# Design review: a minibinder against a HicB family protein

The target was a HicB family protein from Gammaproteobacteria, and the sequence used may represent one domain of it. Its binding site spanned a helix face, neighboring strands and the surrounding loops.

Target sequence: MLQRYPVDLTLAEDGTIVAQAVDLPEALTFGDTEAEALATVRDALHVALTGYLEDRRDIPAPSRPKRGQQSIALDPTTALKLGIYRGMREHGITQAALAEQLAIDARQVRRILDLDHNTRLDHLEAALAVVGKRLVIDLVDRVA

Starting design, a minibinder of 63 residues: SEAERRFRRVLRRFWKAVGRLIEGLPGVEEPALRALKALLAMDVEEAEEFMDEFEEEVERALQ

Co-folded model of the target and the binder:
């Protein structure tokens, strides 16, 4: 299940909508509409999460949304990379061990864990398998 | 474009610095929003200079 992070939306005095992620409060931005504010805070959340990976910190778990809060989903590639990162921390798997098990070099591991790098799905699946995870994809009809 | 990539890097620096401020000091959200609004009105060269100064100010505020 892809993770969803709750966000607060507040109408500011100047008419803009302020958005802030509950669990990563530095993901703070604004937009002229609710949709714009949500899109912009999704970008801010992505950047904030990159900082956690760079600093080798535990990623804050999403809080339960309160009544009136919106939530945002991470894009699938970001969510898979976070799953690999969390799995490595849960199982004590170092980047060197991941490189060894995948038969790739350290640069390639850094790319897998770089939220801004386009990583092929098969490489993401291989890394997930090392941390004991299997990718399952489900497609649902759009609500029209 | 190169200007868009440079500006995204500026925003990356900004939100990282805001994270340090929020962890270290109370009540920084409104000043951070004001700084963000000013930053978004700048061209990329101005924004990069602003961030150099902003990061230094954050370092001083947290020492």
């Amino acid at each position: 299940m892809l993770q969803r992070y709750p966000v607060d939306l507040t109408l500011a005095e100047d008419g803009t909508i302020v958005a802030q992620a509950v669990d990563l409060p530095e993901a703070l931005t604004f937009g002229d509409t609710e949709a714009e504010a949500l899109a912009t805070v999704r970008d801010a959340l992505h950047v904030a999460l990159t900082g956690y990976l760079e600093d080798r910190r535990d990623i804050p778990a999403p809080s339960r949304p309160k009544r009136g809060q919106q939530s945002i989903a991470l894009d699938p590639t970001t969510a898979l990379k976070l799953g690999i990162y969390r799995g490595m921390r849960e199982h004590g798997i170092t980047q060197a061990a991941l490189a060894e098990q995948l038969a790739i070099d350290a640069r390639q591991v850094r790319r897998i864990l770089d939220l801004d790098h386009n990583t092929r799905l098969d490489h993401l699946e291989a890394a997930l398998a090392v941390v004991g995870k299997r990718l399952v994809i489900d497609l649902v009809d759009r609500v029209a | 474009s190169e200007a868009e990539r440079r500006f995204r890097r500026v925003l990356r620096r900004f939100w990282k610095a805001v994270g340090r401020l929020i962890e270290g000091l109370p009540g920084v959200e409104e000043p951070a929003l004001r700084a963000l609004k000013a930053l978004l009105a700048m061209d990329v060269e101005e924004a990069e200079e602003f961030m150099d100064e902003f990061e230094e100010e954050v370092e001083r505020a947290l020492q």

All structures were computed, and each outcome was a prediction from the modeled interface rather than a measurement.

In the starting model, the binder's first helix lay against the target helix bearing Ala44, Val47 and Glu54 and reached the loop at Pro25 and Glu26. The binder's second helix covered the target's strands around Val18, Leu28, Thr29 and Phe30. Each mutant was made from the current lead, initially the starting design, and compared with it.

1. K37V, in the binder's second helix, ranked worse and was not kept. Lys37 had formed a salt bridge with target Asp14 while resting against Phe30. Valine preserved only the Phe30 contact. The missing charge pair probably explained the loss, which came despite new contacts from binder Arg12 and Trp15.

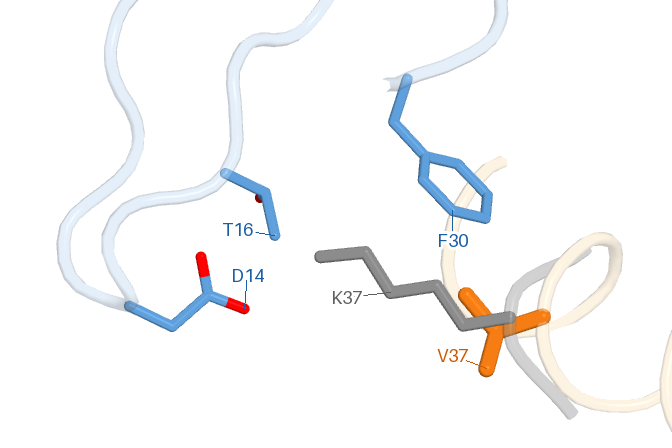
K37V is shown near target Asp14, Thr16 and Phe30, with the old side chain in gray, the new one in orange and target residues in blue. Here and below, any dashes link polar atoms that lie close in one sampled model; the description keeps to bonds found in a majority of the models.

2. E29I, also in the second helix, gave a predicted loss, leaving the starting design in the lead. Both Glu29 and isoleucine lay against target Leu28, so the contacts did not explain the difference. A more hydrophobic side chain was no advantage here, even beside a leucine.

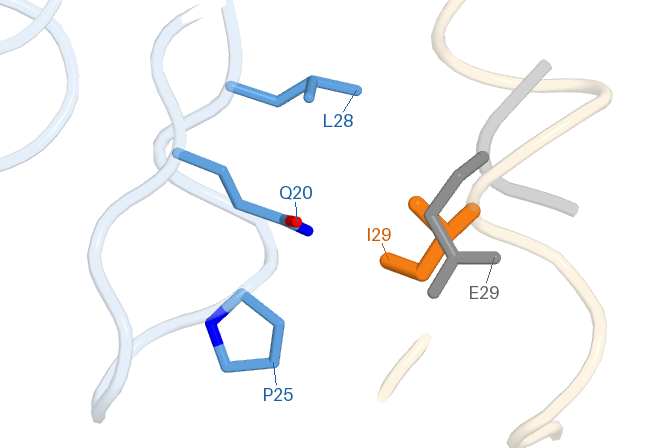
E29I is shown with target Gln20, Pro25 and Leu28.

3. I22M, toward the end of the first helix, ranked better and became the current lead. Methionine met the same target loop residues as isoleucine, Pro25 and Glu26. With no new partner to account for the gain, one possibility is that the longer, unbranched side chain adapted better to the shape of the loop.

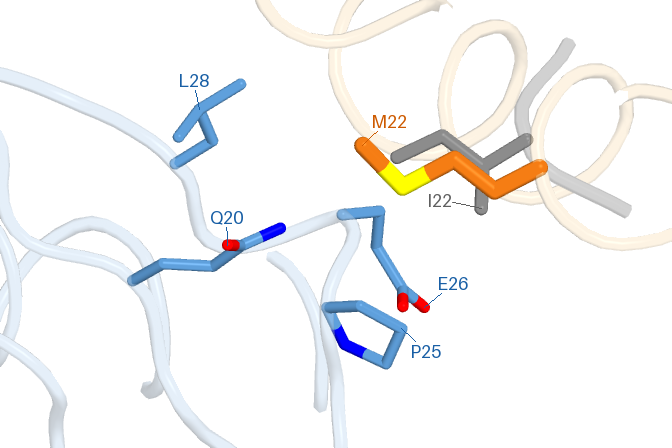
I22M is shown with target Gln20, Pro25, Glu26 and Leu28.

4. R12V, in the first helix, produced a large predicted gain and was carried forward with Met22. Arg12 had lain across target Val47, Thr50 and Glu54, forming salt bridges with Glu54 and Asp116. Valine kept only the contacts with Val47 and Thr50. Meanwhile, binder Arg9 paired with target Glu54, and binder Lys16 settled against Gly51 and recovered the Glu54 bridge seen in the starting model. A compact nonpolar residue probably suited the methyl groups of Val47 and Thr50 while leaving Glu54 open to its other partners.

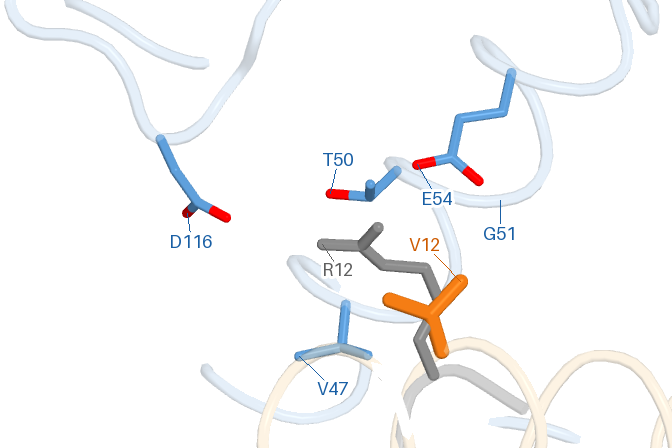
R12V is shown with target Val47, Thr50, Gly51, Glu54 and Asp116.

5. L33I, in the second helix, left predicted affinity about the same and was not adopted. Like Leu33, isoleucine sat on target Val18, Leu28 and Thr29. This largely nonpolar strand surface appeared to tolerate different branching when size and hydrophobicity were preserved.

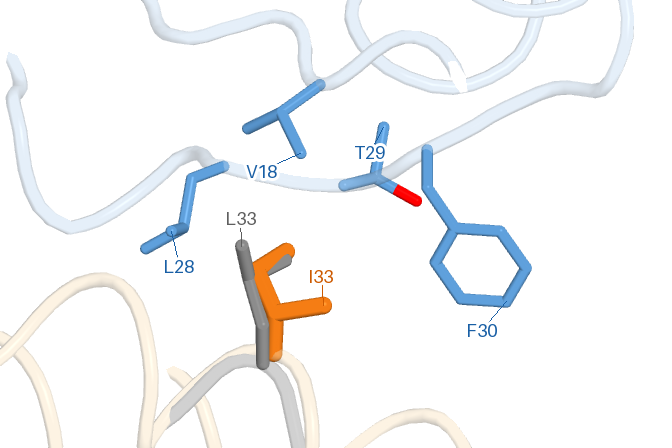
L33I is shown with target Val18, Leu28, Thr29 and Phe30.

6. R9W, in the first helix, ranked level with the current lead, which was retained. Tryptophan leaned against target Glu54 where Arg9 had made a salt bridge, and binder Lys16 lost its contacts with target Gly51 and Glu54. The new packing may have offset those losses, although the contacts alone could not establish that.

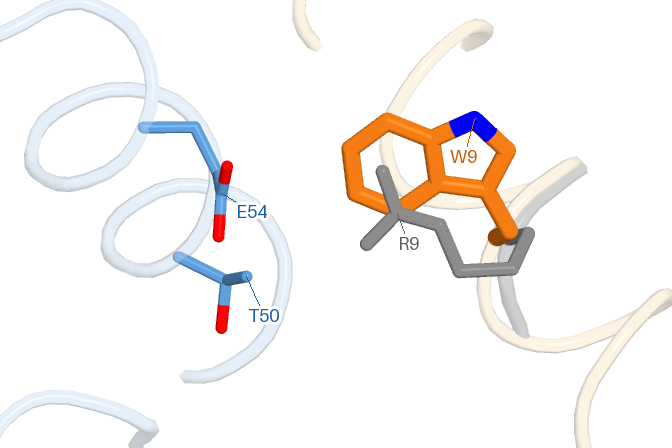
R9W is shown with target Thr50 and Glu54.

7. With L33D, predicted affinity decreased sharply, and the mutant was dropped. Leucine's packing against target Val18, Leu28 and Thr29 gave way to glancing contacts with Ala12, Val18 and Phe30. Aspartate is short and costly to remove from water, which likely made it a poor cover for this patch. A new hydrogen bond from binder Lys37 to target Thr16 did not compensate.

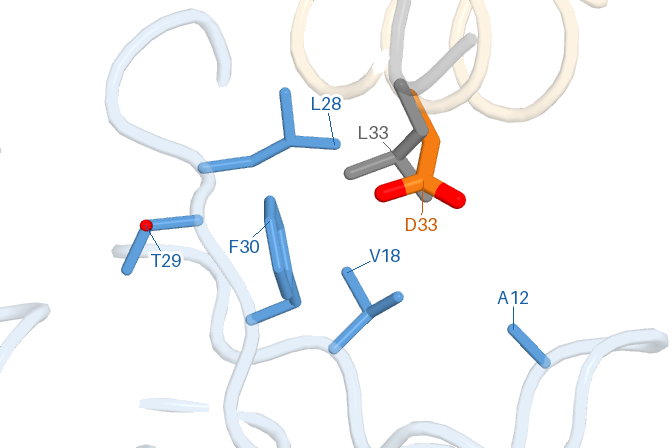
L33D is shown with target Ala12, Val18, Leu28, Thr29 and Phe30.

8. V12I made no appreciable difference to the ranking, so Val12 stayed. Isoleucine touched the same target residues, Val47 and Thr50. There seemed to be room for one more carbon, but it reached no additional partner.

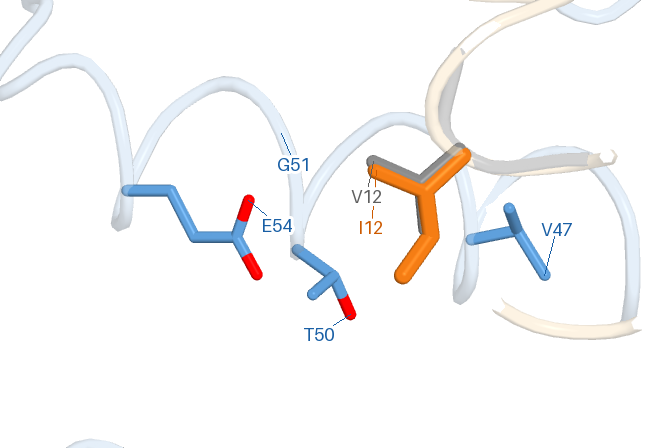
V12I is shown with target Val47, Thr50, Gly51 and Glu54.

9. L33E ranked worse than the current lead and was set aside. Glutamate held on to target Leu28, lost Val18 and Thr29, and brought its negative charge close to target Asp14. Reduced packing and repulsion probably both contributed. Its longer side chain, still able to lie on Leu28, may explain why the penalty was smaller than with aspartate.

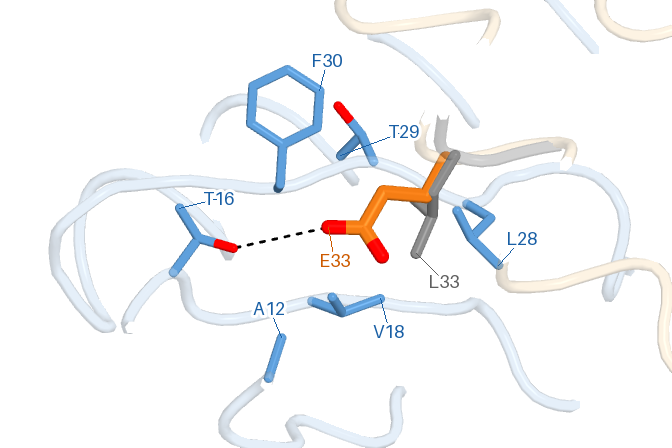
L33E is shown with target residues including Val18, Leu28, Thr29 and Phe30.

10. E23M, at the end of the first helix, was predicted to be neutral and was not kept. Glu23 had formed a salt bridge with target Arg57, whereas methionine only grazed that residue. The bridge apparently added little, as often happens when water competes for both charges.

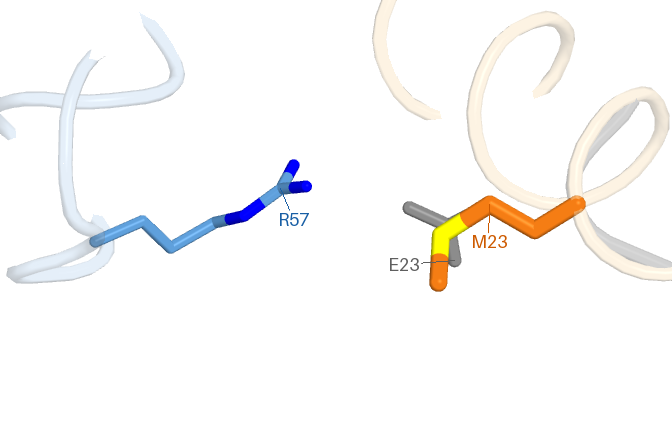
E23M is shown with target Arg57.

11. K16L, in the first helix, brought a predicted loss, and lysine was retained. In the current lead, Lys16 lay over target Gly51 and formed salt bridges with Glu54 and Asp55. Leucine still covered Gly51 but could pair with neither acid, suggesting that the position needed a positive charge as well as a hydrocarbon chain.

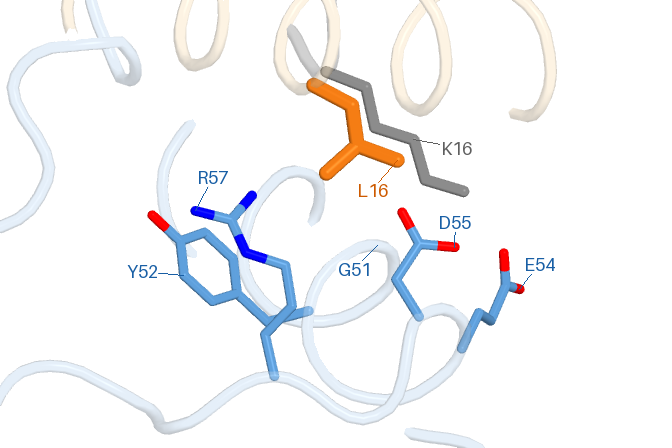
K16L is shown with target Gly51, Tyr52, Glu54, Asp55 and Arg57.

12. E30P ranked about the same, and the current lead stood. Neither glutamate nor proline made a lasting contact with the target. Proline often disrupts helices, but this position lay near the start of the binder's second helix, where it is generally easier to accommodate.

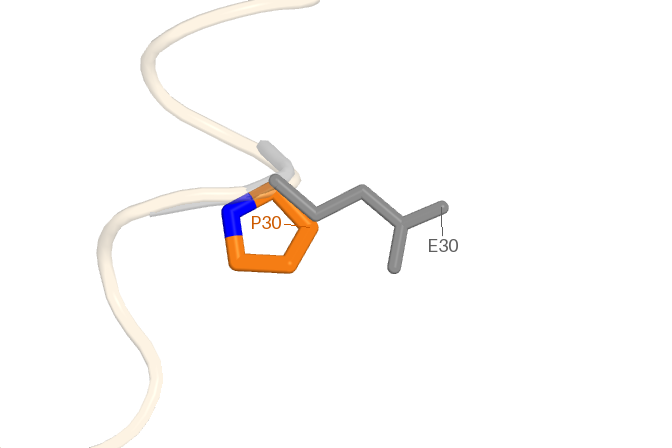
E30P is shown with no target residue close enough to be drawn.

13. Predicted affinity held steady with R9K, which was not carried forward. Lysine preserved the positive charge but lost arginine's salt bridge to target Glu54 and found no consistent partner. That bridge therefore looked dispensable, perhaps because binder Lys16 also engaged Glu54.

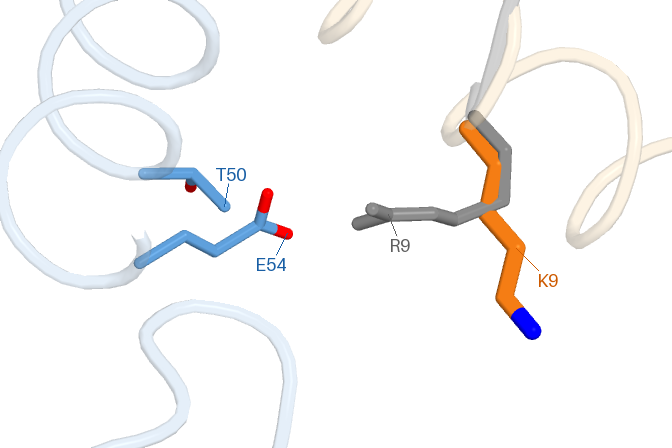
R9K is shown with target Thr50 and Glu54.

14. L33F decreased predicted affinity, so Leu33 remained. Phenylalanine kept contact with target Val18 and Leu28 but exchanged Thr29 for Phe30. Elsewhere, binder Trp15 lost its hydrogen bond to the backbone of target Leu28. The bulkier ring may have shifted how the binder sat on the strands, implying that size mattered here along with hydrophobicity.

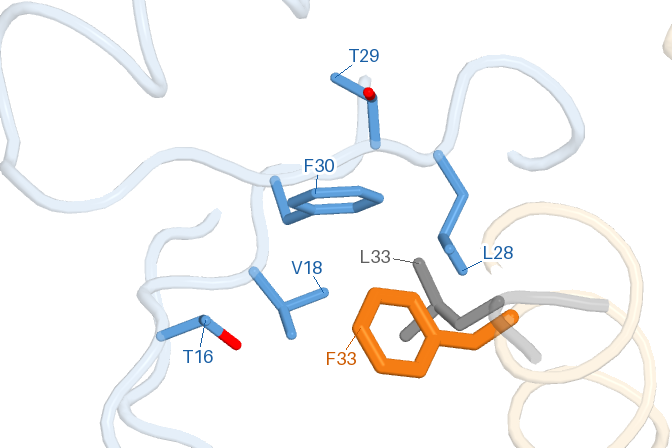
L33F is shown with target Thr16, Val18, Leu28, Thr29 and Phe30.

15. K16E ranked far worse and was discarded. The contact with target Gly51 and the salt bridges to Glu54 and Asp55 disappeared, and a negative side chain now faced those same acids. Leucine had only removed the attraction, while glutamate replaced it with repulsion, which plausibly accounted for the larger loss.

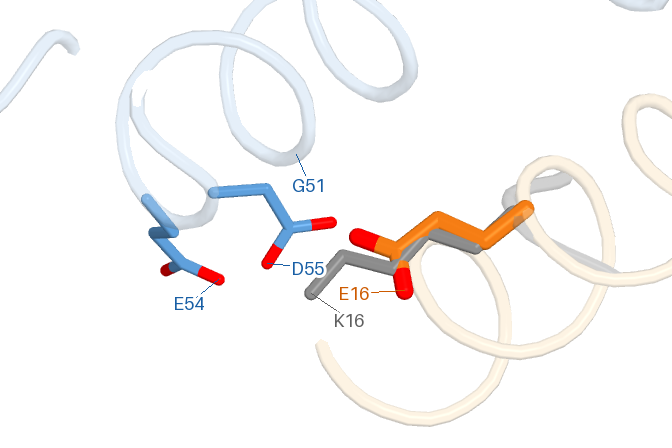
K16E is shown with target Gly51, Glu54 and Asp55.

16. E29R yielded neither a predicted gain nor a loss, and Glu29 was kept. Arginine maintained the contact with target Leu28 and added hydrogen bonds to Thr10 and Gln20, while binder Leu33 lost contact with target Thr29. These changes may have canceled out. Since either charge was tolerated and isoleucine ranked worse, the position seemed to prefer a long, flexible polar residue.

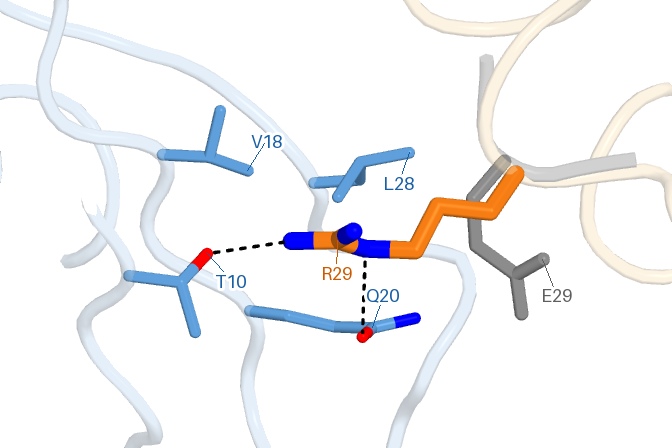
E29R is shown with target Thr10, Val18, Gln20 and Leu28.

17. R9N left the ranking essentially unchanged and was not adopted. The short, neutral asparagine gave up the salt bridge to target Glu54 and made no stable contact in its place. Together with the tryptophan and lysine mutants, this suggested that binder position 9 contributed little.

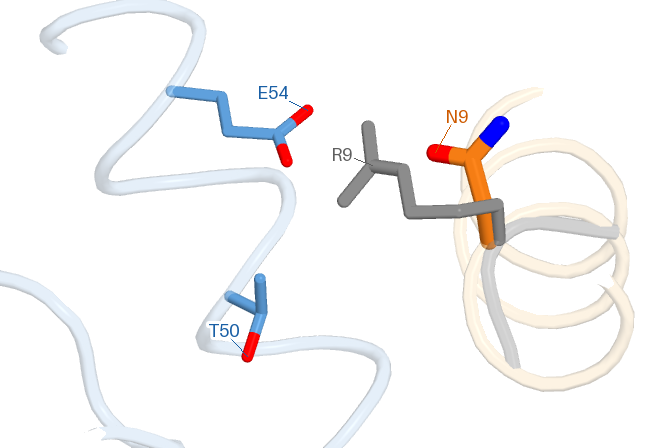
R9N is shown with target Thr50 and Glu54.

18. G19A, in the first helix, ranked on a par with the current lead and did not replace it. Gly19 had only brushed target Glu26, and alanine rested against it more fully. The added methyl group fitted, but neither that contact nor alanine's usual preference for helices gave a clear benefit.

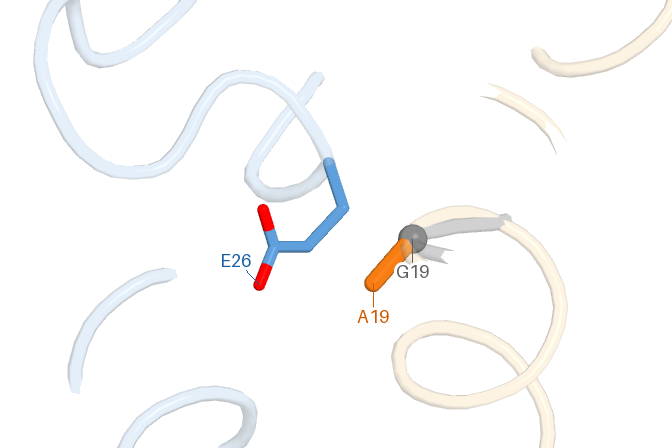
G19A is shown with target Glu26.

19. W15Y, in the first helix, increased predicted affinity and became the current lead. Trp15 had contacted target Ala44 and Val47 and formed hydrogen bonds with the backbone of Glu26 and Leu28. Tyrosine gave up the Glu26 hydrogen bond but kept the other interactions, and it added packing against target Glu26, Ala27 and Ala48. The smaller ring probably nestled more closely between the target's helix and loop while still offering a polar group to the backbone.

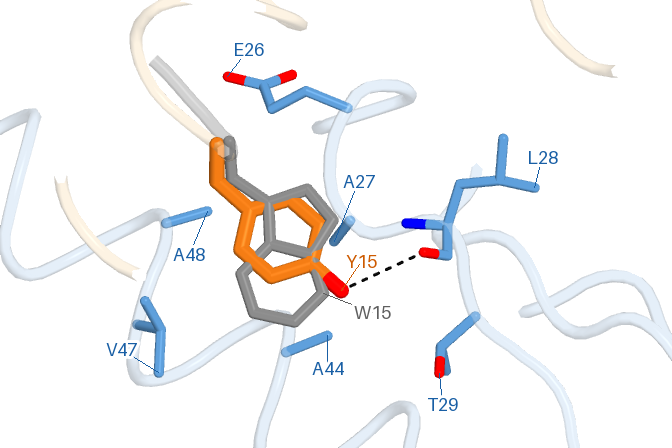
W15Y is shown with target Glu26, Ala27, Leu28, Thr29, Ala44, Val47 and Ala48.

The best design overall carried R12V+W15Y+I22M. It ranked far better than the starting design, and its interface was predicted with confidence. In its model, binder Arg8 also formed salt bridges with target Asp43 and Asp116, though no mutant tested their value.

Final sequence: SEAERRFRRVLVRFYKAVGRLMEGLPGVEEPALRALKALLAMDVEEAEEFMDEFEEEVERALQ

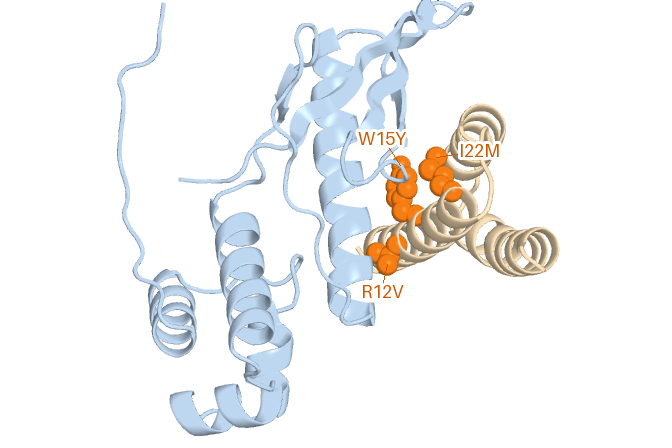
The whole final complex is shown with the target in pale blue, the binder in pale orange and the side chains that differ from the start as orange spheres.

Along the target's helix and adjoining loop, the predictions favored side chains matched closely to the local surface. Binder position 12 did best with a compact hydrophobic residue, valine or isoleucine, against target Val47 and Thr50. Position 15 favored tyrosine over tryptophan, with its ring among target Ala27, Ala44, Val47 and Ala48 and a hydrogen bond to the Leu28 backbone. Position 16 called for a positive charge facing target Glu54 and Asp55, and position 22 favored methionine over isoleucine beside Pro25 and Glu26. On the strands, the predictions favored leucine or isoleucine at binder position 33 over target Val18, Leu28 and Thr29, lysine at 37 within reach of target Asp14, and a long polar residue at 29.

The choices to avoid, by the same predictions, were above all glutamate at binder position 16 and aspartate at 33, along with the original arginine at 12. Glutamate or phenylalanine at 33, leucine at 16, isoleucine at 29 and valine at 37 were also disfavored. Positions 9, 19, 23 and 30 tolerated the substitutions tried without gaining from them. Salt bridges were best judged individually: substituting binder Lys16 or Lys37 lowered predicted affinity, whereas the bridges from Arg9 and Glu23 appeared optional.